Designing an antibody Fv against a PadR family regulator

The target is a PadR family transcriptional regulator from Thermoprotei, or possibly one domain of it.

Target sequence: MTLREEPPLRRLKKKTGVECLWIYILAYLKSRDRYPYEIIHIIREKHGFDPGLVLPYVVFKKLEKANYVVSKTIGNRKYYSITDKGRRLLEDGLKYLEELVNSLKEAD

The binder is an antibody Fv, starting from: VH: QVQLQESGPGLVKPSETLSLTCTVSGGSDEEDVNSWIRQPPGKGLEWIGYILGSGYKKYNPSLRSRVTISVDTSKNQFSLKLSSVTAADTAVYYCAREENRDDEYNFGFDIWGQGTMVTVSS VL: DIQMTQSPSSLSASVGDRVTITCQASQDDYGILNWYQQKPGKAPKLLIYDDTKLHTGVPSRFSGSGSGTDFTFTISSLQPEDIATYYCQQARNDFWTFGLGTKVDIK

Predicted structure:
Amino acid sequence: MTLREEPPLRRLKKKTGVECLWIYILAYLKSRDRYPYEIIHIIREKHGFDPGLVLPYVVFKKLEKANYVVSKTIGNRKYYSITDKGRRLLEDGLKYLEELVNSLKEAD
Amino acid sequence: QVQLQESGPGLVKPSETLSLTCTVSGGSDEEDVNSWIRQPPGKGLEWIGYILGSGYKKYNPSLRSRVTISVDTSKNQFSLKLSSVTAADTAVYYCAREENRDDEYNFGFDIWGQGTMVTVSS
Amino acid sequence: DIQMTQSPSSLSASVGDRVTITCQASQDDYGILNWYQQKPGKAPKLLIYDDTKLHTGVPSRFSGSGSGTDFTFTISSLQPEDIATYYCQQARNDFWTFGLGTKVDIK
């Protein structure tokens, strides 16, 4: 069942979804290595938004350049692994979001 | 070795639907990016849209209301329908594809058909 | 919605000259930029992909540089067989687009 969303909420979902793909990518690399198209499918199925075809690959390249992930070709697939630096970034990001939500809930 | 071949009518009347098929020989993958591109005589290239073997698709916003791209994996074909054509739709139409090697998309077109001229004229 | 500015539209140069073609996007939208060569009556041929990478079998006199919004294609020493029209192409999540092209001739 799809509810109609007010424009401000739709914008929030875009800003925390497709425009913030790095956190989803790192989250799904936390437990095991994956190739990019696999993560694209997971995001569509579990989070209800389309990350697109091009943007995820650009984000993987940026994350690798910054050493948050590394890659290795196995067969005909390029697998990515999260690094210790990437795990810390993920943890910091999740902590930021949790603290933000709690702070807003407590606003007077 | 993958090869692409466009087929369809070379002449279409105004207001009718342009319909083309691209036949792929040499295999297909659900992750291959299959595109239609056109080029009016003496002008530049215009991307129309793409479809993956899985059915995921995107269209050029300027053409989106008139374009349908589909794939038939049983026949190794993908197709273009462009409705309500005018003389401005006269062009050489290409099918093109990125061959996915090692899951490293570059989102460029390294495999092209030879192109087919479609003229819109009454 | 043309957001790629390709310059120049045409040029003439002598064999051996360095040729430079530019493409500019209006904003950095996390796209990938590719370059193509098209000879009359032929389909385009991919030369440079992912901004700077040389496609298989392409001579090393061809190169690409730049990132973000400003991209440059260079032929380090123009050869007679390089007479063609050159196009940049950007792949973005929402749509893909070509530049208007640069026709390269030999004087």
């Amino acid at each position: 069942m799809t509810l109609r969303e007010e424009p401000p909420l739709r914008r929030l979902k875009k800003k925390t979804g497709v425009e913030c793909l790095w956190i989803y990518i790192l989250a799904y690399l936390k437990s095991r290595d994956r190739y990019p198209y696999e993560i694209i499918h997971i995001i569509r199925e579990k989070h209800g938004f389309d990350p697109g075809l091009v943007l995820p690959y650009v984000v993987f390249k940026k994350l690798e350049k910054a050493n948050y992930v590394v890659s290795k070709t196995i067969g005909n697939r390029k697998y990515y692994s999260i690094t210790d630096k990437g795990r810390r970034l993920l943890e910091d990001g999740l902590k930021y979001l949790e603290e933000l939500v709690n702070s807003l809930k407590e606003a007077d | 070795q993958v090869q692409l071949q466009e087929s369809g009518p070379g002449l279409v009347k105004p207001s009718e639907t342009l319909s083309l098929t691209c036949t792929v020989s040499g295999g297909s993958d659900e992750e291959d990016v299959n595109s239609w591109i056109r080029q009016p005589p003496g002008k530049g290239l215009e991307w129309i849209g793409y479809i993956l073997g899985s059915g995921y698709k995107k269209y050029n916003p300027s053409l989106r209301s008139r374009v349908t791209i589909s794939v038939d994996t049983s026949k190794n074909q993908f197709s273009l329908k462009l409705s309500s054509v005018t003389a401005a739709d006269t062009a050489v139409y290409y099918c093109a594809r990125e061959e996915n090697r090692d899951d490293e998309y570059n989102f460029g077109f390294d495999i092209w058909g030879q192109g087919t001229m479609v003229t819109v004229s009454s | 919605d043309i957001q790629m500015t390709q310059s120049p539209s045409s040029l003439s140069a002598s064999v051996g000259d360095r040729v430079t073609i530019t493409c500019q996007a209006s904003q950095d939208d996390y796209g990938i930029l590719n370059w193509y060569q098209q000879k009359p009556g032929k389909a385009p041929k991919l030369l440079i992909y992912d901004d700077t990478k040389l496609h298989t079998g392409v001579p090393s006199r061809f190169s690409g540089s730049g990132s973000g919004t400003d991209f440059t294609f260079t032929i380090s020493s123009l050869q007679p067989e390089d007479i063609a029209t050159y196009y940049c192409q950007q792949a973005r999540n929402d749509f893909w687009t070509f530049g208007l092209g640069t026709k390269v001739d030999i004087k």

Binder residues carry H: for the heavy chain or L: for the light chain, and target residues have no prefix. Numbering is sequential along each chain rather than following an antibody scheme.

The site centres on a helix bearing the hydrophobic Leu53, Val54, Leu55, Tyr57 and Val58, followed by Lys61 and Lys62. A loop with Asp50 and Gly52 leads into it. A second helix supplies Pro36, Tyr37, His41 and Arg44, while the strands and loop from Thr73 to Lys78 form a polar, positively charged flank.

All structures and binding outcomes here are computed predictions, not measurements. Each step edits the reference, meaning the best design so far, and is compared with it.

Step 1. Q: Does H:Y50Q tend to improve or spoil predicted binding? A: It tends to spoil it, so the reference stays. H:Tyr50, in CDR-H2, rests against Leu53, whereas the glutamine variant cannot be placed reliably on the target. A flexible amide is probably a poor substitute for a broad ring beside a leucine.

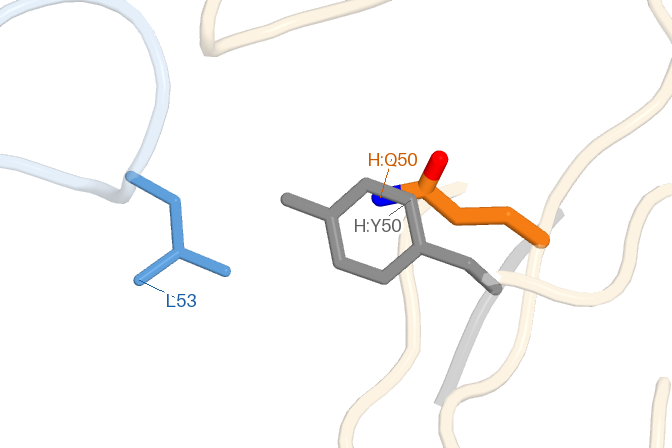
H:Y50Q beside Leu53, with the old side chain in gray, the new one in orange and the target in blue. In every panel, a dashed line is a polar contact in that particular model; only those that persist from model to model count as bonds in the text.

Step 2. Q: Do H:Y50F and H:L52Y together sacrifice binding strength? A: Yes, predicted strength falls, and neither is kept. In CDR-H2 of the reference, H:Tyr50 meets Leu53 and H:Leu52 touches both Tyr37 and Leu53. The variant's binding position is uncertain. The lost hydroxyl at H:50 or the added bulk at H:52 could be responsible.

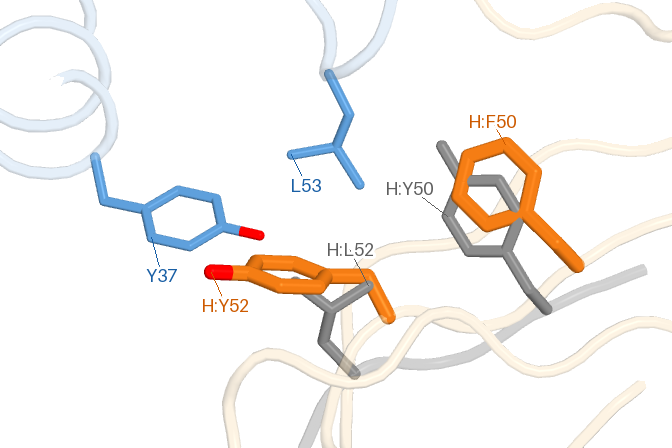
H:L52Y and H:Y50F with Tyr37 and Leu53.

Step 3. Q: Is the variant with H:F107I and L:Y30E predicted to bind more strongly? A: No, it appears to bind more weakly and is set aside. H:Phe107, in CDR-H3, covers Leu53, Val54 and Tyr57, while L:Tyr30, in CDR-L1, lies along Leu55, Val58 and Lys62. No dependable complex emerges. Removing both rings plausibly leaves this greasy helix poorly covered, though their effects cannot be separated.

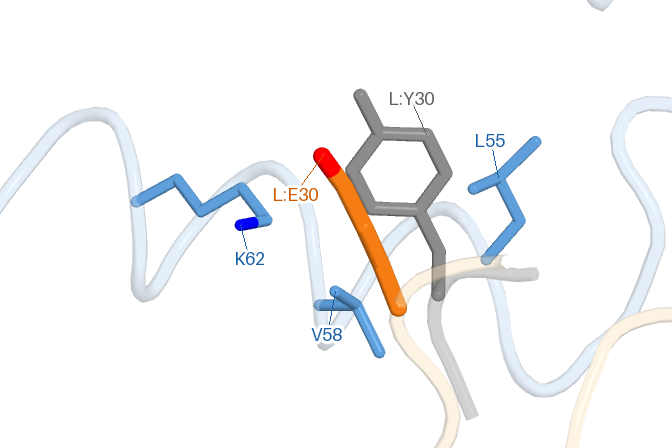
L:Y30E near Leu55, Val58 and Lys62, with the variant laid onto the earlier design's pose.

Step 4. Q: Does H:V33I raise, lower or preserve predicted binding? A: It roughly preserves it, and the reference is unchanged. H:Val33, in CDR-H1, only grazes Leu53, while the longer isoleucine sits against it. The added hydrophobic contact seems to matter little, perhaps because other side chains already surround Leu53.

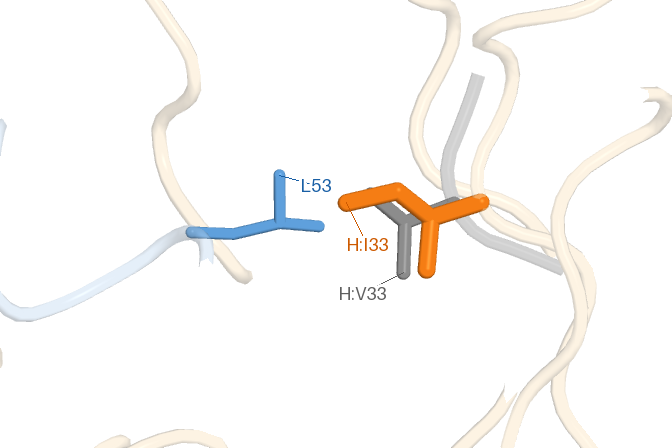
H:V33I next to Leu53.

Step 5. Q: Is L:W96K expected to help or harm binding? A: It is expected to harm it, so the tryptophan stays. L:Trp96, in CDR-L3, leans on Val54, and with lysine the model finds no convincing arrangement. Replacing a large ring with a charged chain probably costs hydrophobic cover and puts a charge where it has no partner.

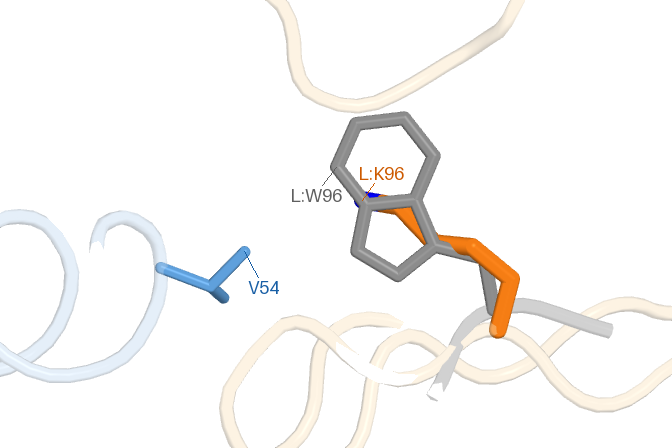
L:W96K next to Val54.

Step 6. Q: Does H:E31R cost binding strength? A: No, predicted strength improves, and this becomes the reference. H:Glu31, in CDR-H1, lies against Tyr37 and forms a salt bridge with Arg77. Arginine keeps the Tyr37 contact and hydrogen bonds to the Asn76 backbone, despite bringing its positive charge near Arg77.

Elsewhere, H:Asp103 gains a hydrogen bond to the Lys78 backbone, L:Ala91 meets Val54 and L:Asp94 meets Gly52. L:Asn93 loses its Gly52 contact and its bonds to the Pro51 and Leu53 backbone. The new bonds and this resettling may outweigh the lost salt bridge.

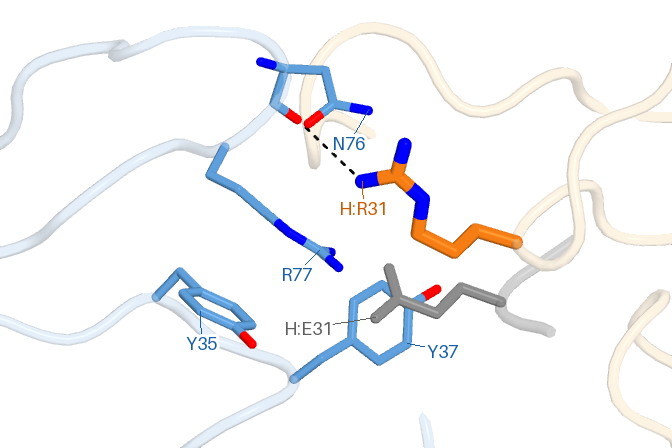
H:E31R among Tyr35, Tyr37, Asn76 and Arg77.

Step 7. Q: Should H:F107N with L:D50F bind more strongly? A: No, the pair is predicted to bind more weakly and is dropped. Asparagine gives up the hold of H:Phe107 on Leu53, Val54 and Tyr57. In CDR-L2, L:Asp50 by now only brushes Lys61, whereas phenylalanine lies against Tyr57 and Lys61.

CDR-H3 also shifts: H:Asp103 and H:Glu104 make new contacts with Tyr57, and H:Asn106 with Val54. H:Asp102 leaves Thr73, H:Asp103 loses its Lys78 backbone bond and L:Ala91 leaves Val54. Losing the central ring is a plausible cause, but neither edit is tested alone.

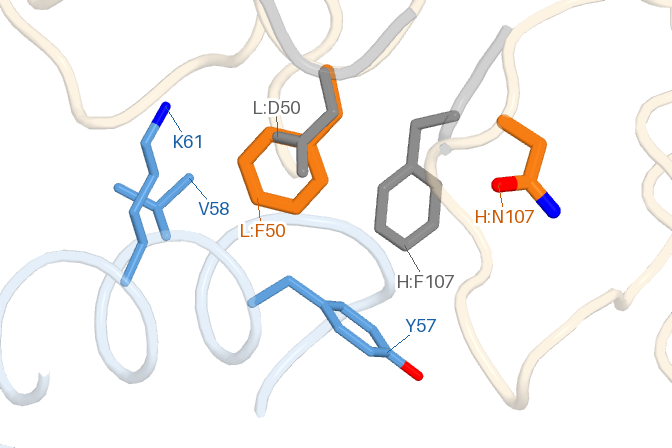
H:F107N and L:D50F near Tyr57, Val58 and Lys61, with the old binder laid onto the new pose.

Step 8. Q: What does H:Y50E do to predicted binding? A: It lowers it sharply, and the reference stands. The ring that meets Leu53 is gone, and the complex cannot be modelled with confidence. As with glutamine, a polar chain seems ill suited here, and burying a charge against leucine would add a further cost.

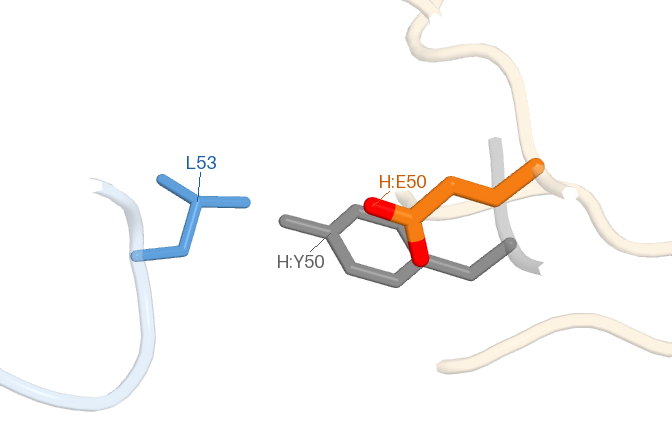
H:Y50E beside Leu53.

Step 9. Q: Does H:R31A tend to improve or spoil binding in the model? A: It spoils it badly, so arginine stays. Alanine removes the like charge near Arg77, but it is too short to reproduce the Tyr37 contact and Asn76 backbone bond. No reliable binding position results. Those contacts appear to be worth more than relief from repulsion.

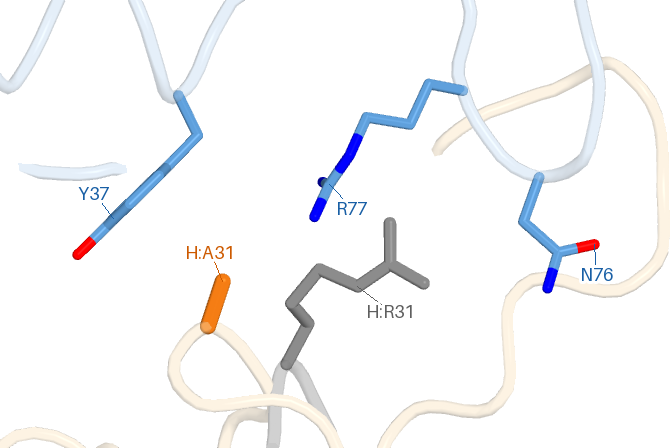
H:R31A with Tyr37, Asn76 and Arg77.

Step 10. Q: Do H:Y105F and L:D94N give up any strength? A: No, predicted strength is about the same, and the reference is retained. In CDR-H3, phenylalanine keeps the Leu53 and Tyr57 contacts of H:Tyr105 but lacks its hydrogen bond to Tyr37. In CDR-L3, L:Asp94 touches Gly52 and Leu53 and bonds to the Leu53 and Val54 backbone, while asparagine makes no lasting contact. L:Ala91 also leaves Val54. New contacts may compensate: H:Glu30 meets Tyr37, H:Ser54 hydrogen bonds to it, and H:Leu52 meets Leu53.

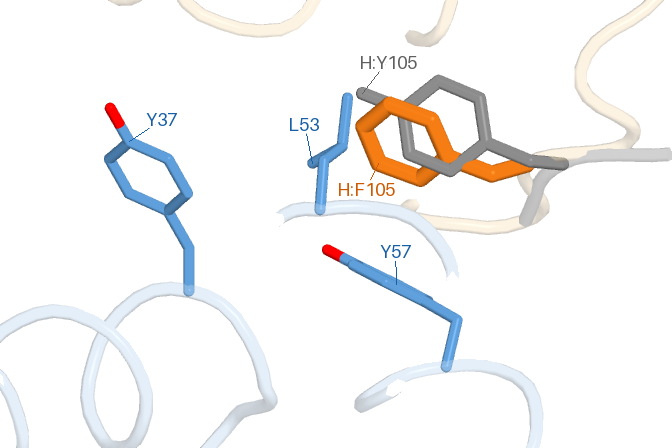
H:Y105F with Tyr37, Leu53 and Tyr57.

Step 11. Q: Is the variant with H:R31L and L:D50L predicted to bind more tightly? A: No, it appears far weaker and is discarded. Leucine cannot make arginine's side-chain bond to the Asn76 backbone, and L:Asp50 has only a glancing contact with Lys61 to lose. The variant's placement is unresolved. The alanine result makes H:31 the likelier cause, though L:D50L may contribute.

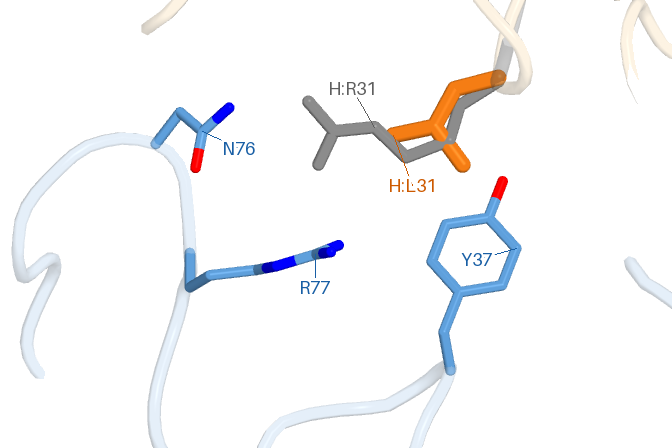
H:R31L near Tyr37, Asn76 and Arg77, with the variant laid onto the earlier design's pose.

Step 12. Q: Does H:R31D raise, lower or preserve expected binding? A: It lowers it greatly, and arginine remains. Aspartate might seem a natural partner for Arg77, yet no trustworthy complex forms. Both glutamate and arginine reach Tyr37 and a polar partner from this position, so aspartate may simply be too short.

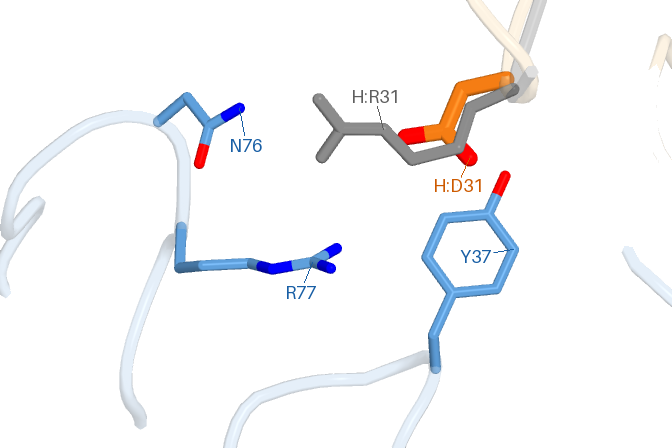
H:R31D near Tyr37, Asn76 and Arg77, with the variant laid onto the earlier design's pose.

Step 13. Q: Do L:Y30F and L:D94E help or hurt predicted binding? A: They hurt it and are not kept. L:Tyr30 here touches Val58 and Lys62, while phenylalanine touches Leu55 and Lys62. Glutamate loses the Gly52 and Leu53 contacts of L:Asp94 and its backbone bonds to Leu53 and Val54. H:Tyr105 also slips off Leu53. A short carboxylate may best fit the exposed backbone at the start of this helix. However, step 10 loses the same bonds without a net penalty, so the cause remains uncertain.

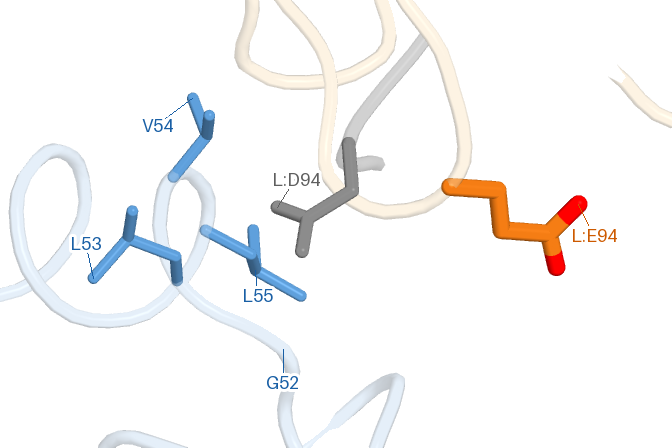
L:D94E with Gly52, Leu53, Val54 and Leu55.

Step 14. Q: Do H:S54D and H:D102N sacrifice binding strength? A: No, predicted strength rises, and both enter the reference. In CDR-H2, H:Ser54 has no consistent partner, whereas aspartate hydrogen bonds to Tyr37. In CDR-H3, asparagine keeps the Thr73 and Asn76 contacts of H:Asp102 and adds backbone-to-backbone bonds with Asn76 and Lys78. H:Leu52 gains contact with Tyr37, while L:Ala91 leaves Val54. Better polar anchoring could explain the gain, but neither edit can be credited alone.

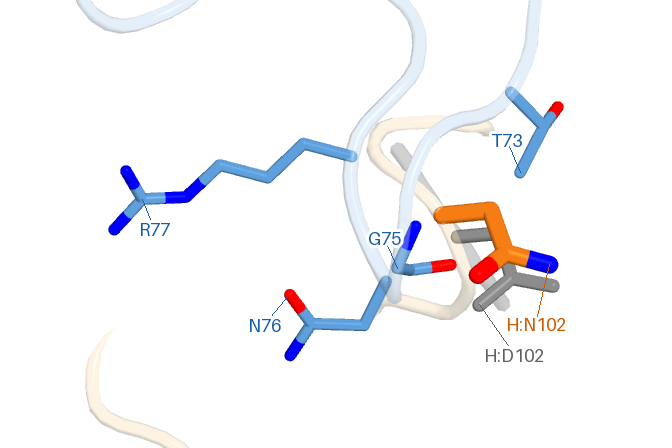
H:D102N with Thr73, Gly75, Asn76 and Arg77.

Step 15. Q: Is the H:N106H variant predicted to bind more strongly? A: Yes, it appears to, and it becomes the reference. Neither asparagine nor histidine at this CDR-H3 position touches the target consistently, so the contacts do not explain the gain. An effect on loop shape is one possibility.

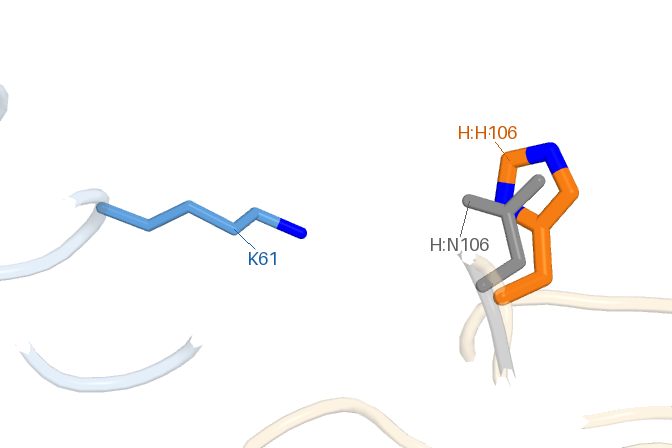
H:N106H and the target's Lys61.

Step 16. Q: What does H:N102A do to modelled binding? A: It leaves it about the same, so asparagine is retained. Alanine trades the Thr73 contact for one with Asn76 and keeps the hydrogen bond from its own backbone to Asn76. H:Tyr105 loses touch with Leu53. The backbone at H:102 seems to matter more than the amide side chain.

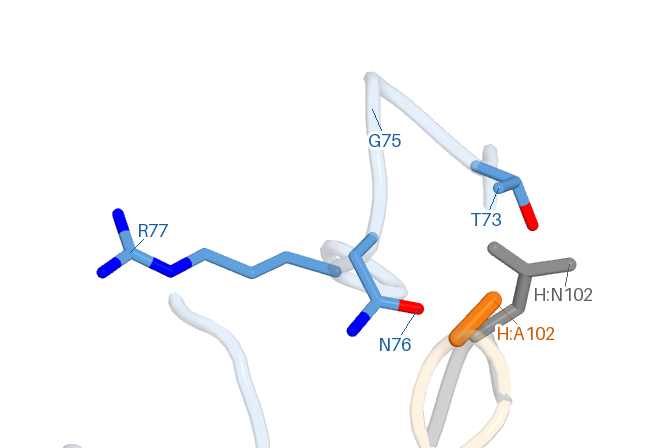
H:N102A with Thr73, Gly75, Asn76 and Arg77.

Step 17. Q: Does H:D103E tend to improve or spoil predicted binding? A: It tends to spoil it, and aspartate stays. H:Asp103, in CDR-H3, nestles against Pro36, Tyr57 and Lys78, hydrogen bonding to Tyr57 and the Lys78 backbone. Glutamate also reaches Tyr35 and Arg77 and keeps the Tyr57 bond, but loses the backbone bond. Precise placement of the carboxylate seems to count for more than wider contact.

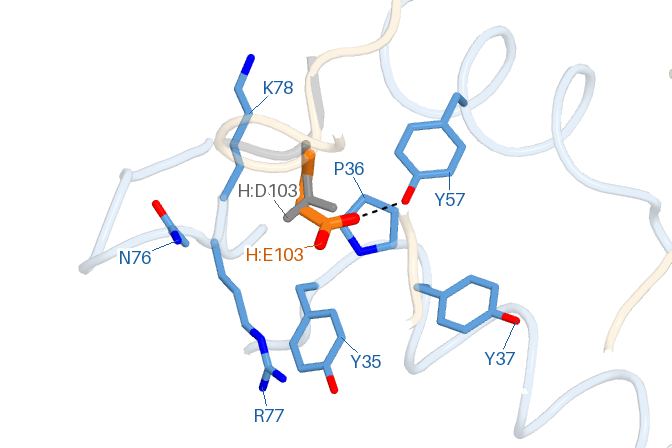
H:D103E among Tyr35, Pro36, Tyr37, Tyr57, Asn76, Arg77 and Lys78.

The best design overall comes from step 15 and carries H:E31R, H:S54D, H:D102N and H:N106H. It is predicted to bind far better than the starting design, with a confidently modelled interface.

Final sequence: VH: QVQLQESGPGLVKPSETLSLTCTVSGGSDERDVNSWIRQPPGKGLEWIGYILGDGYKKYNPSLRSRVTISVDTSKNQFSLKLSSVTAADTAVYYCAREENRNDEYHFGFDIWGQGTMVTVSS VL: DIQMTQSPSSLSASVGDRVTITCQASQDDYGILNWYQQKPGKAPKLLIYDDTKLHTGVPSRFSGSGSGTDFTFTISSLQPEDIATYYCQQARNDFWTFGLGTKVDIK

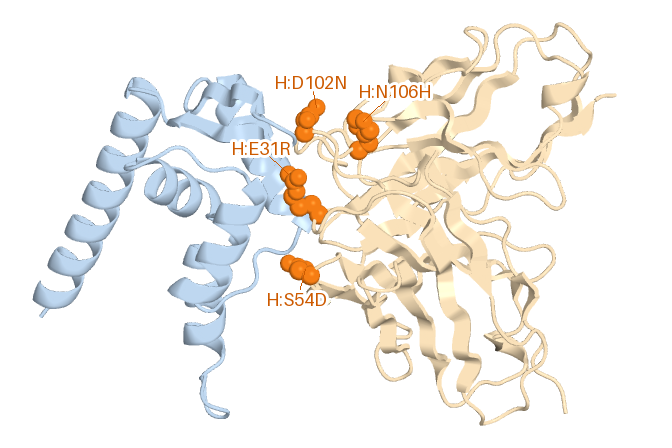
The whole final complex, with the target in pale blue, the binder in pale orange and side chains that differ from the start as orange spheres.

What does this target want from a binder? The predictions favor aromatic cover over its hydrophobic helix: H:Tyr50 on Leu53, L:Trp96 on Val54, H:Phe107 and H:Tyr105 across Leu53 and Tyr57, and L:Tyr30 on Val58. The evidence is clearest for H:50 and L:96, since the others change only in pairs.

Around that core, they favor polar side chains of the proper length. The long H:Arg31 spans Tyr37 and the Asn76 backbone, while the short H:Asp103 bonds to Tyr57 and the Lys78 backbone. The final model also has H:Asp54 bonding to Tyr37 and His41, H:Glu104 paired with Lys78, and L:Asp94 holding the Leu53 and Val54 backbone. H:Tyr56 and H:Lys58 engage Asp50, though neither is varied. Histidine is favored at H:106 for unclear reasons, and H:33 and H:102 tolerate some change.

The predictions argue against polar or charged replacements for the core rings, short side chains at H:31 and a longer acid at H:103. They also caution against choosing edits by charge pairing or extra contact alone.